The starting design is an 83-residue minibinder that lays its first helix against the target, a ParB N-terminal domain-containing protein from Methylobacteriaceae, with a strand and several acidic loops extending the interface.

Target sequence: MRQISTEGLEKPANVNAGAVPMLQWLRIEDLLVDPAYQRPIVGQGRRNVMRIAKAFSWSCFSPVVVSPVEGGKFVIIDGQHRTTAAALIGFDSVPCQVVIASREQQAAAFKAINGITVPISPMALHAAAVVAREPWAIDTADICLRAEVELLRYPLPVERQRAGQTMAVGAITQCLKRFGPDTLITALQCVTQTVNNIPGALTSRMIRALCEVLHSNPYWRESGLALLEAFDTIELAAIQTRAAMYAGTMRISQVDSIRDQIRAELNRLLPTPEVEISMHSPPGSTRQMSALSERH

Starting binder: KIVVNGIFESDDGSYEFEIEFDEFDFDLDDMDDIFELLMQAASEYLRRRPPNDRFRFGDDDIFRFNLRDNEYVFPIGDDDDDR

Here is the predicted structure of the unmutated complex.
Amino acid sequence: MRQISTEGLEKPANVNAGAVPMLQWLRIEDLLVDPAYQRPIVGQGRRNVMRIAKAFSWSCFSPVVVSPVEGGKFVIIDGQHRTTAAALIGFDSVPCQVVIASREQQAAAFKAINGITVPISPMALHAAAVVAREPWAIDTADICLRAEVELLRYPLPVERQRAGQTMAVGAITQCLKRFGPDTLITALQCVTQTVNNIPGALTSRMIRALCEVLHSNPYWRESGLALLEAFDTIELAAIQTRAAMYAGTMRISQVDSIRDQIRAELNRLLPTPEVEISMHSPPGSTRQMSALSERH
Amino acid sequence: KIVVNGIFESDDGSYEFEIEFDEFDFDLDDMDDIFELLMQAASEYLRRRPPNDRFRFGDDDIFRFNLRDNEYVFPIGDDDDDR
């Protein structure tokens, strides 16, 4: 065994560590389930609770993820089954990770804790912020509802995901701020309203790339059903795979690679109209009418 | 390059694995990227399993990852609401 040493390591500048979760034991009677976010315990859920209870061990018990609500109570974000199992076998309290939606509140609450730090996922932060009625979280949730996107509350590999689910809370929040609601909803619909609506399709990189494509070209963004029909012929999963294969070799980010490939497809499928087609003839135009026949 | 060290824990054993990613692909100061990276590492491991077992999980199956001196633990069991 050895002590930690930072010898020979360069200290990063301007580190933002984010909020540190508050770890504490909470009484189960103070833990609430929000039916908007947690299914009732039926069927497989009942079997899972009984399995946990029969083989109960604190060494296998992950802290229950909770967020404060009015009246000194807490809502469960993740851990309903293991909490129910603990209650069933007679425990009054469970170890909890308290997630606070505001970074200022988290910093103040943490001062009293000398506990272990567990990184909080962006999904858990968003779920807590919705319960706290934070405007940014409500706005992103409303956008996702309108686009038929489900924000996951905890990480899942693609093998456990369904079509329309995403972990990309940060990308959605940032794209809403950068590009506005209409561009973001349209970008999400290019996935959820097309044959591309498969598990794992809505990655941070894909969402950012789609938003950049649509932001840069109003003709595509405003094409309505024609845009969705174009995306029924574009295989986004293949584009993302190629972007991952070429990122280091071409010295281009995956986002930029995905963006450029989608632009190439849309230039072919939805070519921007020429000026002579619009009945406006700009001075000195040299464009040819033959461009109208390239489709054949 | 980014090296992700993982362990898949199940009833029948503990299986260590290592996945490499291009550092241009992920911003490790972005938590979206960290969790997407870890879930891609989980998926990469799962694709290495025999086809009959790729989508089969025991109730207590867990991924553990070490990345930048943090440990991440993800239950992966058959109950998608909770473990």
């Amino acid at each position: 065994m050895r002590q930690i040493s930072t010898e020979g390591l360069e200290k990063p500048a301007n580190v933002n560590a984010g909020a540190v979760p508050m770890l504490q034991w909470l009484r189960i009677e103070d833990l609430l389930v929000d039916p908007a976010y947690q299914r009732p315990i039926v069927g497989q859920g009942r079997r899972n609770v009984m399995r946990i209870a029969k083989a109960f061990s604190w060494s296998c018990f992950s802290p229950v993820v909770v967020s404060p609500v009015e009246g000194g109570k807490f809502v469960i974000i993740d851990g309903q089954h293991r909490t129910t199992a603990a209650a069933l076998i007679g425990f009054d309290s469970v170890p909890c990770q308290v997630v606070i939606a505001s970074r200022e509140q988290q910093a103040a609450a943490f001062k009293a804790i000398n506990g272990i730090t567990v990184p909080i996922s962006p999904m858990a932060l968003h779920a807590a912020a919705v319960v706290a009625r934070e405007p940014w979280a409500i706005d992103t949730a409303d956008i996702c509802l309108r686009a038929e996107v489900e924000l996951l509350r905890y990480p899942l590999p693609v093998e456990r995901q369904r079509a329309g689910q995403t972990m990309a809370v940060g990308a959605i929040t940032q794209c809403l701020k950068r590009f506005g609601p209409d561009t973001l909803i349209t970008a999400l619909q290019c996935v959820t309203q097309t044959v591309n609506n498969i598990p794992g399709a809505l990655t941070s990189r894909m969402i950012r790339a789609l938003c950049e494509v649509l932001h840069s070209n109003p003709y595509w963004r405003e094409s309505g059903l024609a845009l969705l029909e174009a995306f029924d012929t574009i295989e986004l999963a293949a584009i993302q795979t190629r972007a991952a294969m070429y990122a280091g070799t071409m010295r281009i980010s995956q986002v930029d690679s995905i963006r450029d490939q989608i632009r190439a497809e849309l230039n072919r499928l939805l070519p921007t109209p020429e000026v002579e087609i619009s009945m406006h003839s700009p001075p000195g135009s040299t464009r040819q009418m033959s461009a109208l026949s390239e489709r054949h | 390059k980014i090296v992700v060290n993982g362990i898949f824990e199940s009833d029948d054993g503990s299986y260590e694995f290592e996945i490499e990613f291009d550092e241009f692909d992920f911003d490790l100061d972005d938590m979206d990227d960290i969790f997407e990276l870890l879930m891609q590492a989980a998926s990469e491991y799962l694709r290495r399993r025999p086809p009959n077992d790729r989508f089969r999980f025991g109730d207590d199956d867990i991924f553990r990852f070490n990345l930048r001196d943090n440990e991440y633990v993800f239950p992966i069991g058959d109950d998608d609401d909770d473990r």

All structures and effects here are computed: each verdict rests on a model's assessment of a predicted interface, not on an experiment.

On the binder's helix, Phe35 and Met39 cover a proline-rich patch that includes target Pro122, Pro155 and Pro157, while binder Asp30 and Glu36 pair with target Arg208 and Arg205. Binder Phe74 and Ile76 rest against the same patch, ahead of an acidic tail. From here on, residues numbered above 83 are the target's, and the rest are the binder's unless stated otherwise.

The first variant is D33E/F35Y, both on the helix. Asp33 only grazes Ser204, while Phe35 lies against Ser121, Pro122, Met123 and Pro155. Predicted affinity is higher, and this becomes the parent, the design on which further changes are made. Glu33 forms a salt bridge to Arg205 as Glu36 gives up its own, Tyr35 keeps the ring's contacts, and Arg47 pairs with Glu159. Glutamate's extra reach may help, but neither change can be credited alone.

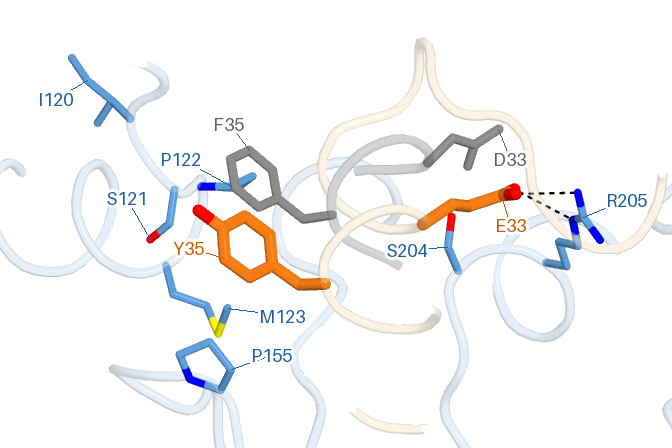
F35Y and D33E near target Pro122, Pro155 and Arg205, with old side chains gray, new ones orange and target residues blue. Dashes in these pictures mark polar contacts in a single prediction; only those that persist from model to model count as bonds in the text.

F26W/G77K alters two loop residues: Phe26, which brushes Arg205, and Gly77, which brushes Arg160. By the model, the variant is about as likely to bind as the parent, which stays. Trp26 settles against Arg205 and Lys77 skims Tyr154 and Arg160, but Ile76 loses its backbone hydrogen bond to Arg160 as the binder shifts. The gains and losses may cancel.

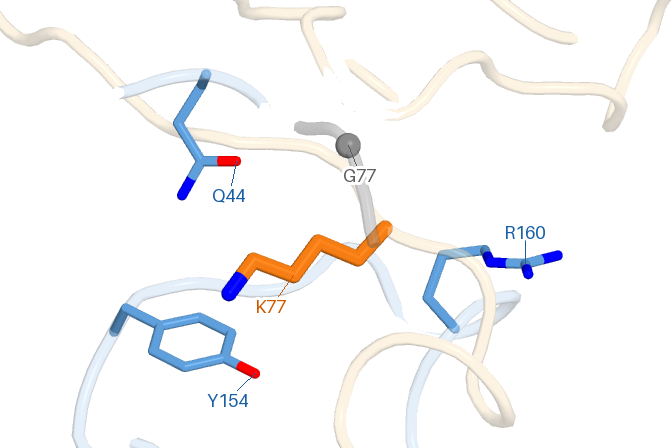
G77K with target Gln44, Tyr154 and Arg160.

F26R/D30V replaces the same phenylalanine along with Asp30, the loop partner of Arg208. Predicted affinity is far lower. Neither new residue holds a contact, and the binder moves. Removing a salt bridge while adding positive charge near two target arginines probably suits this basic surface poorly.

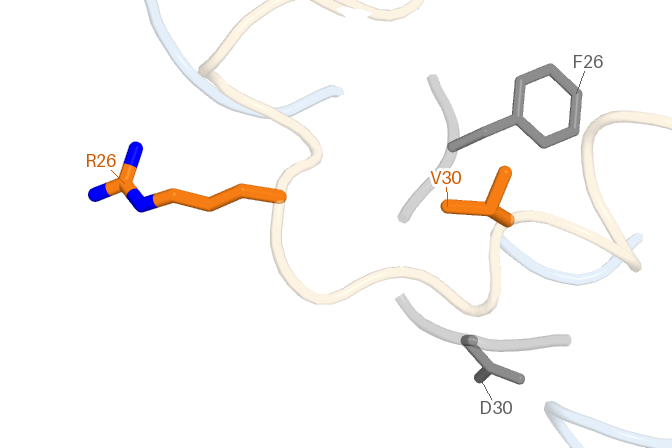
F26R and D30V, with the old binder laid onto the new pose and no target residue near enough to draw.

In F55Q/N70S, the loop's Phe55 starts out against Glu159, and Asn70, on the fourth strand, against Pro119. Predicted affinity is essentially unchanged, so neither change is kept. Gln55 has only a glancing contact with Glu159, while Ser70 still meets Pro119. An aromatic ring beside a carboxylate may have been contributing little.

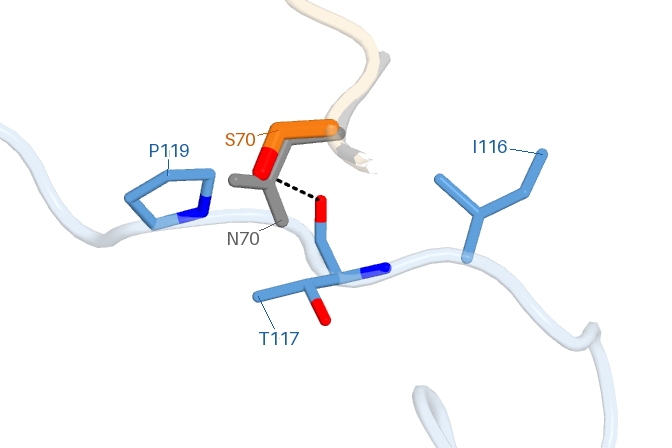
N70S beside target Ile116, Thr117 and Pro119, with the old binder laid onto the new pose.

M31L/S43R returns to the helix, where Met31 rests on Pro122 and Ser43 hydrogen-bonds to Glu159. The model finds this variant much less likely to bind. It cannot place the binder reliably, so there are no new contacts to explain the result. Arginine might be too bulky for the serine's place, but the branched leucine could also be responsible.

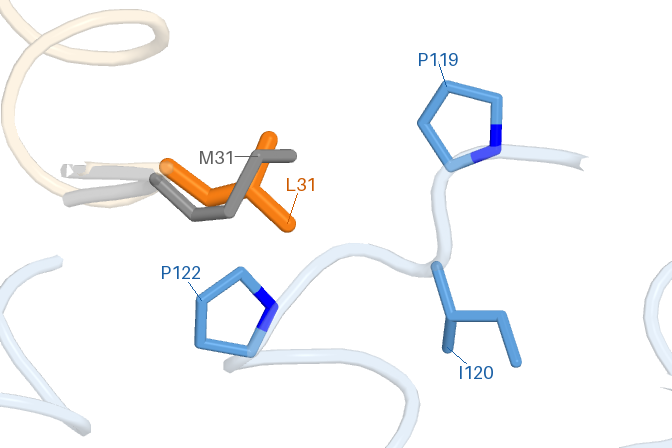
M31L near target Pro119, Ile120 and Pro122, with the variant laid onto the parent's pose.

R47K/D60H changes the helix's Arg47, paired with Glu159, and the loop's Asp60, which has no stable partner in the parent. Predicted affinity holds level, and the parent is retained. Lys47 scarcely reaches Glu159 and His60 stays free, suggesting that the Arg47 salt bridge is dispensable.

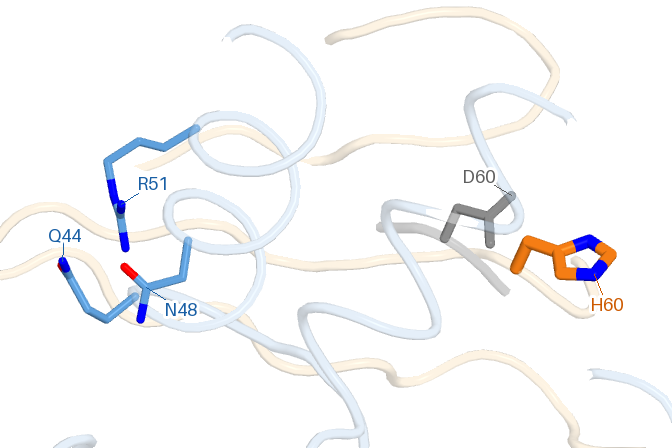
D60H with target Gln44, Asn48 and Arg51.

E23D/F26L falls in the loop before the helix, where Glu23 has no lasting contact and Phe26 just meets Arg205. This variant is more likely to bind, by the model, and becomes the parent. Asp23 forms a salt bridge with Arg205 and a hydrogen bond with Gln254, and in the shifted pose Asp25 also pairs with Arg205. Leu26 remains marginal. The shorter acid seems to position its carboxylate better, though the leucine may help the loop settle.

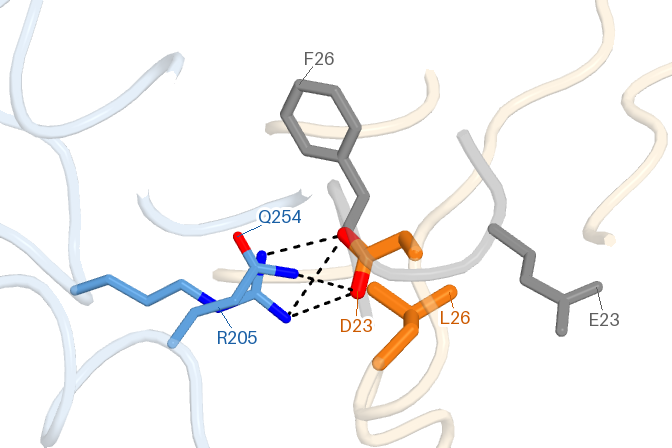
E23D and F26L beside target Arg205 and Gln254.

M31P/G77P puts prolines in place of Met31, which contacts Pro122, and Gly77, lightly touching Arg160. There is no appreciable change in predicted affinity, and the parent stands. Pro31 still meets Pro122, plausibly because a helix tolerates proline at its start. Pro77 lies against Tyr154 and Leu156 and makes a backbone hydrogen bond to Arg160, but Ile76 loses its own bond there and its contact with Pro157, perhaps an even trade.

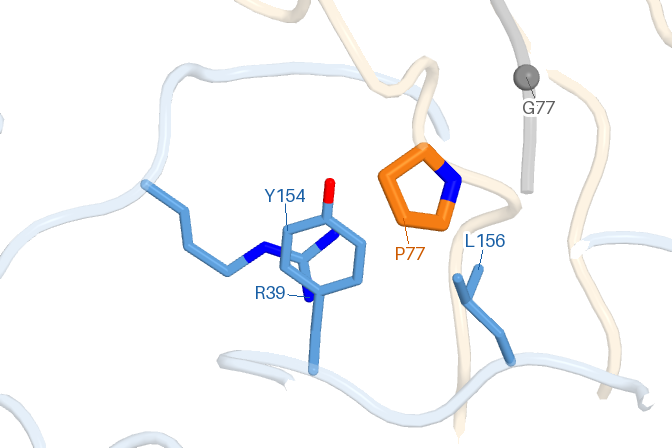
G77P near target Arg39, Tyr154 and Leu156, with the old binder laid onto the new pose.

D23E/Y35F restores two starting residues, replacing Asp23, which engages Arg205 and Gln254, and Tyr35 on the proline-rich patch. Predicted affinity drops sharply. Phe35 touches the same residues as the tyrosine did, whereas Glu23 loses both partners and neighbouring Phe24 leaves Ala247 and Gly248. That points to the loop, without excluding a role for the tyrosine hydroxyl.

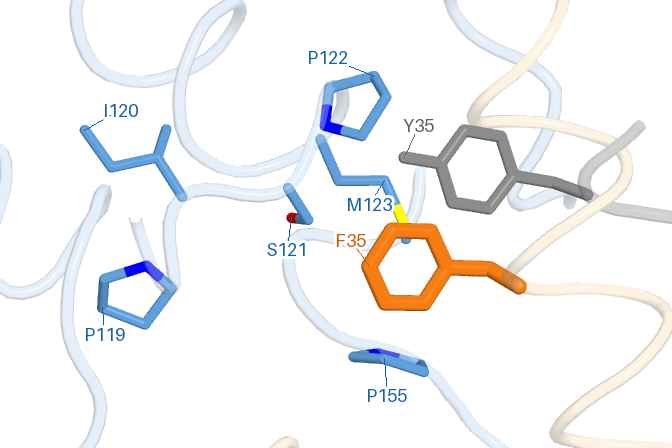
Y35F among target Ser121, Pro122, Met123 and Pro155.

D23E/E71D combines the same change at Asp23 with a shortening of Glu71, a strand residue at the fringe of Val118 and Pro119. By the model, binding is far less likely than for the parent. Neither new acid finds a steady partner, and Phe24 again leaves Ala247 and Gly248. Two similar results sharing D23E suggest that side-chain length matters at position 23, although neither isolates it.

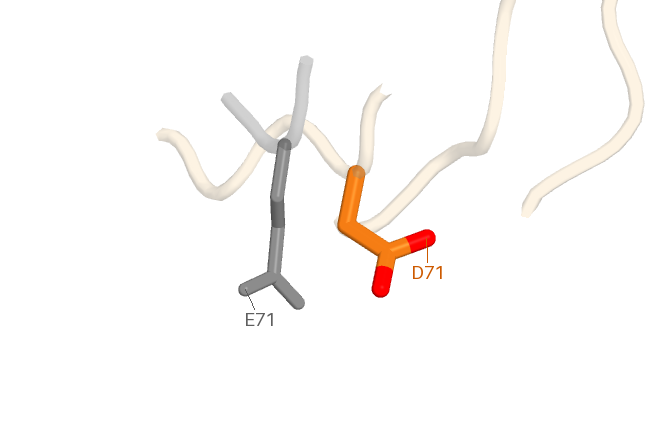
E71D, with the old binder laid onto the new pose and no target residue within drawing range.

D69V/I76Y involves two loop residues: Asp69, with no regular contact, and Ile76, which sits against Pro157 and Arg160 and bonds to the latter through its backbone. The result is a much lower predicted affinity. Neither replacement engages the target, and Phe74 comes off Pro155. The likeliest reading is that tyrosine does not fit the site of the more compact isoleucine.

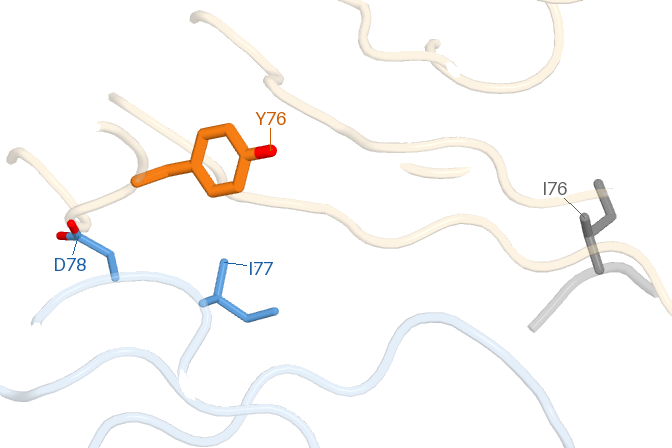
I76Y near target Ile77 and Asp78, with the old binder laid onto the new pose.

Y45F/F74V changes Tyr45, a helix residue with no steady target contact, and Phe74, which meets Pro155 from the strand. Predicted affinity rises, and both changes pass into the new parent. Val74 still reaches Pro155, and as the pose adjusts, Ile76 gains Leu156 and Phe57 gains Pro157, though Ile76 loses its backbone bond to Arg160. The smaller valine may let its neighbours sit closer. Phe45 stays out of the interface, so any effect it has is presumably indirect.

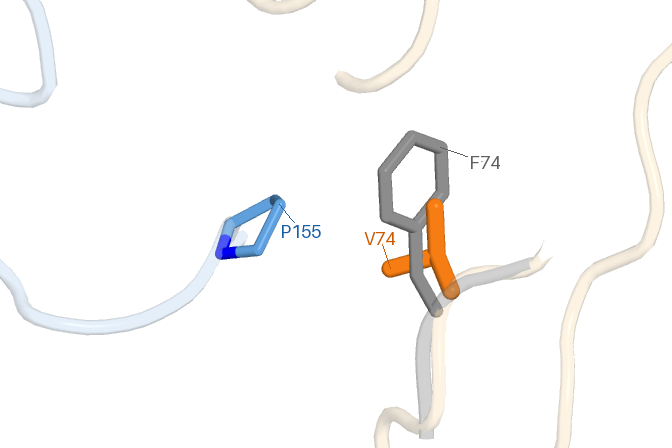
F74V against target Pro155, with the old binder laid onto the new pose.

D25H/E36Y replaces two acids. In the loop, Asp25 pairs with Arg205, touches Ser253 and hydrogen-bonds to Gln254; on the helix, Glu36 contacts Met167 and Thr203 and bonds to the backbone of Ser204. The variant is far less likely to bind, by the model. His25 moves to Ala247, Arg251 and Ile252, while Tyr36 keeps Thr203 and hydrogen-bonds to Arg205. These contacts apparently cannot replace what the carboxylates supplied.

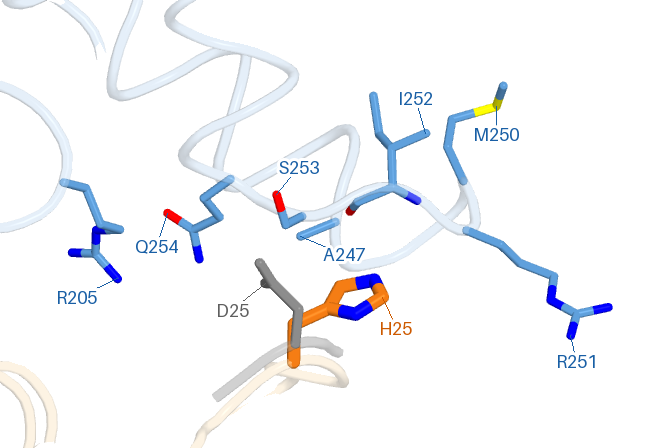
D25H with target Arg205, Ala247, Arg251, Ile252 and Gln254.

D25P/D30G changes the loop aspartates that pair with Arg205 and Arg208, respectively. Predicted affinity is lower than the parent's. Pro25 only skims Arg205 and Gln254, Gly30 holds nothing, and Asp23 loses both its partners. Asp32 picks up Arg208, which may partly compensate for the disengaged loop.

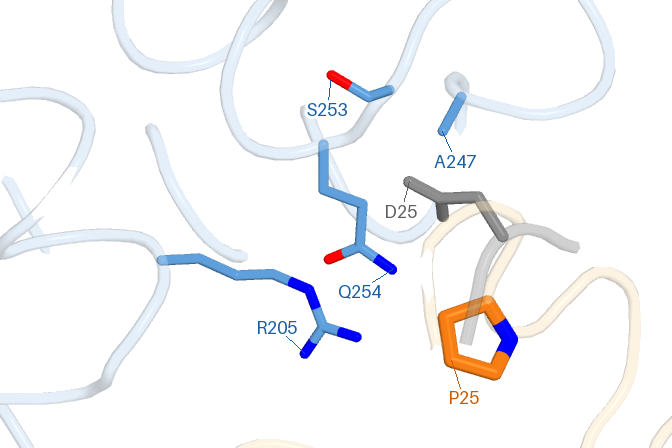
D25P with target Arg205, Ala247, Ser253 and Gln254.

The best design therefore carries E23D/F26L/D33E/F35Y/Y45F/F74V. Its interface is confidently modelled, and its predicted affinity is far higher than the starting design's.

Final binder: KIVVNGIFESDDGSYEFEIEFDDFDLDLDDMDEIYELLMQAASEFLRRRPPNDRFRFGDDDIFRFNLRDNEYVVPIGDDDDDR

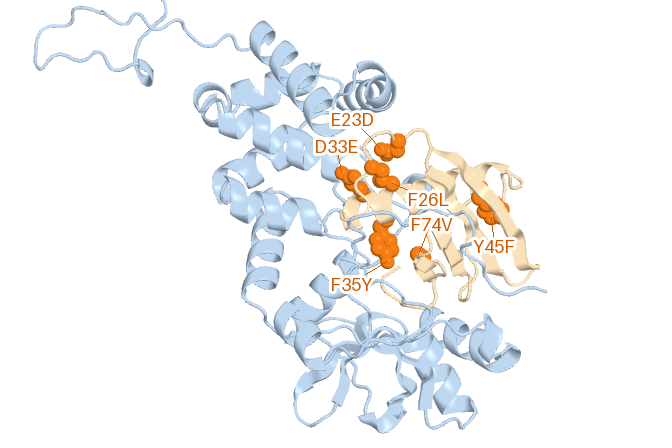
The final complex, with the target pale blue, the binder pale orange and side chains that differ from the start as orange spheres.

For this target, the predictions favor a cluster of binder acids facing Arg205, Arg208 and Gln254: aspartate at 23, 25 and 30, glutamate at 33, and Glu36 reaching the backbone of Ser204. They also favor covering the proline-rich patch with Tyr35 and Met39, alongside compact, branched hydrophobic residues at 74 and 76. Positions 26, 47, 55, 60, 70 and 77 each tolerate some substitution.

Because the changes came in pairs, these assignments remain inferences. With that caution, the predictions argue against lengthening Asp23, removing acids from the cluster or adding positive charge beside it, placing a bulky aromatic at 76, and combining Leu31 with Arg43.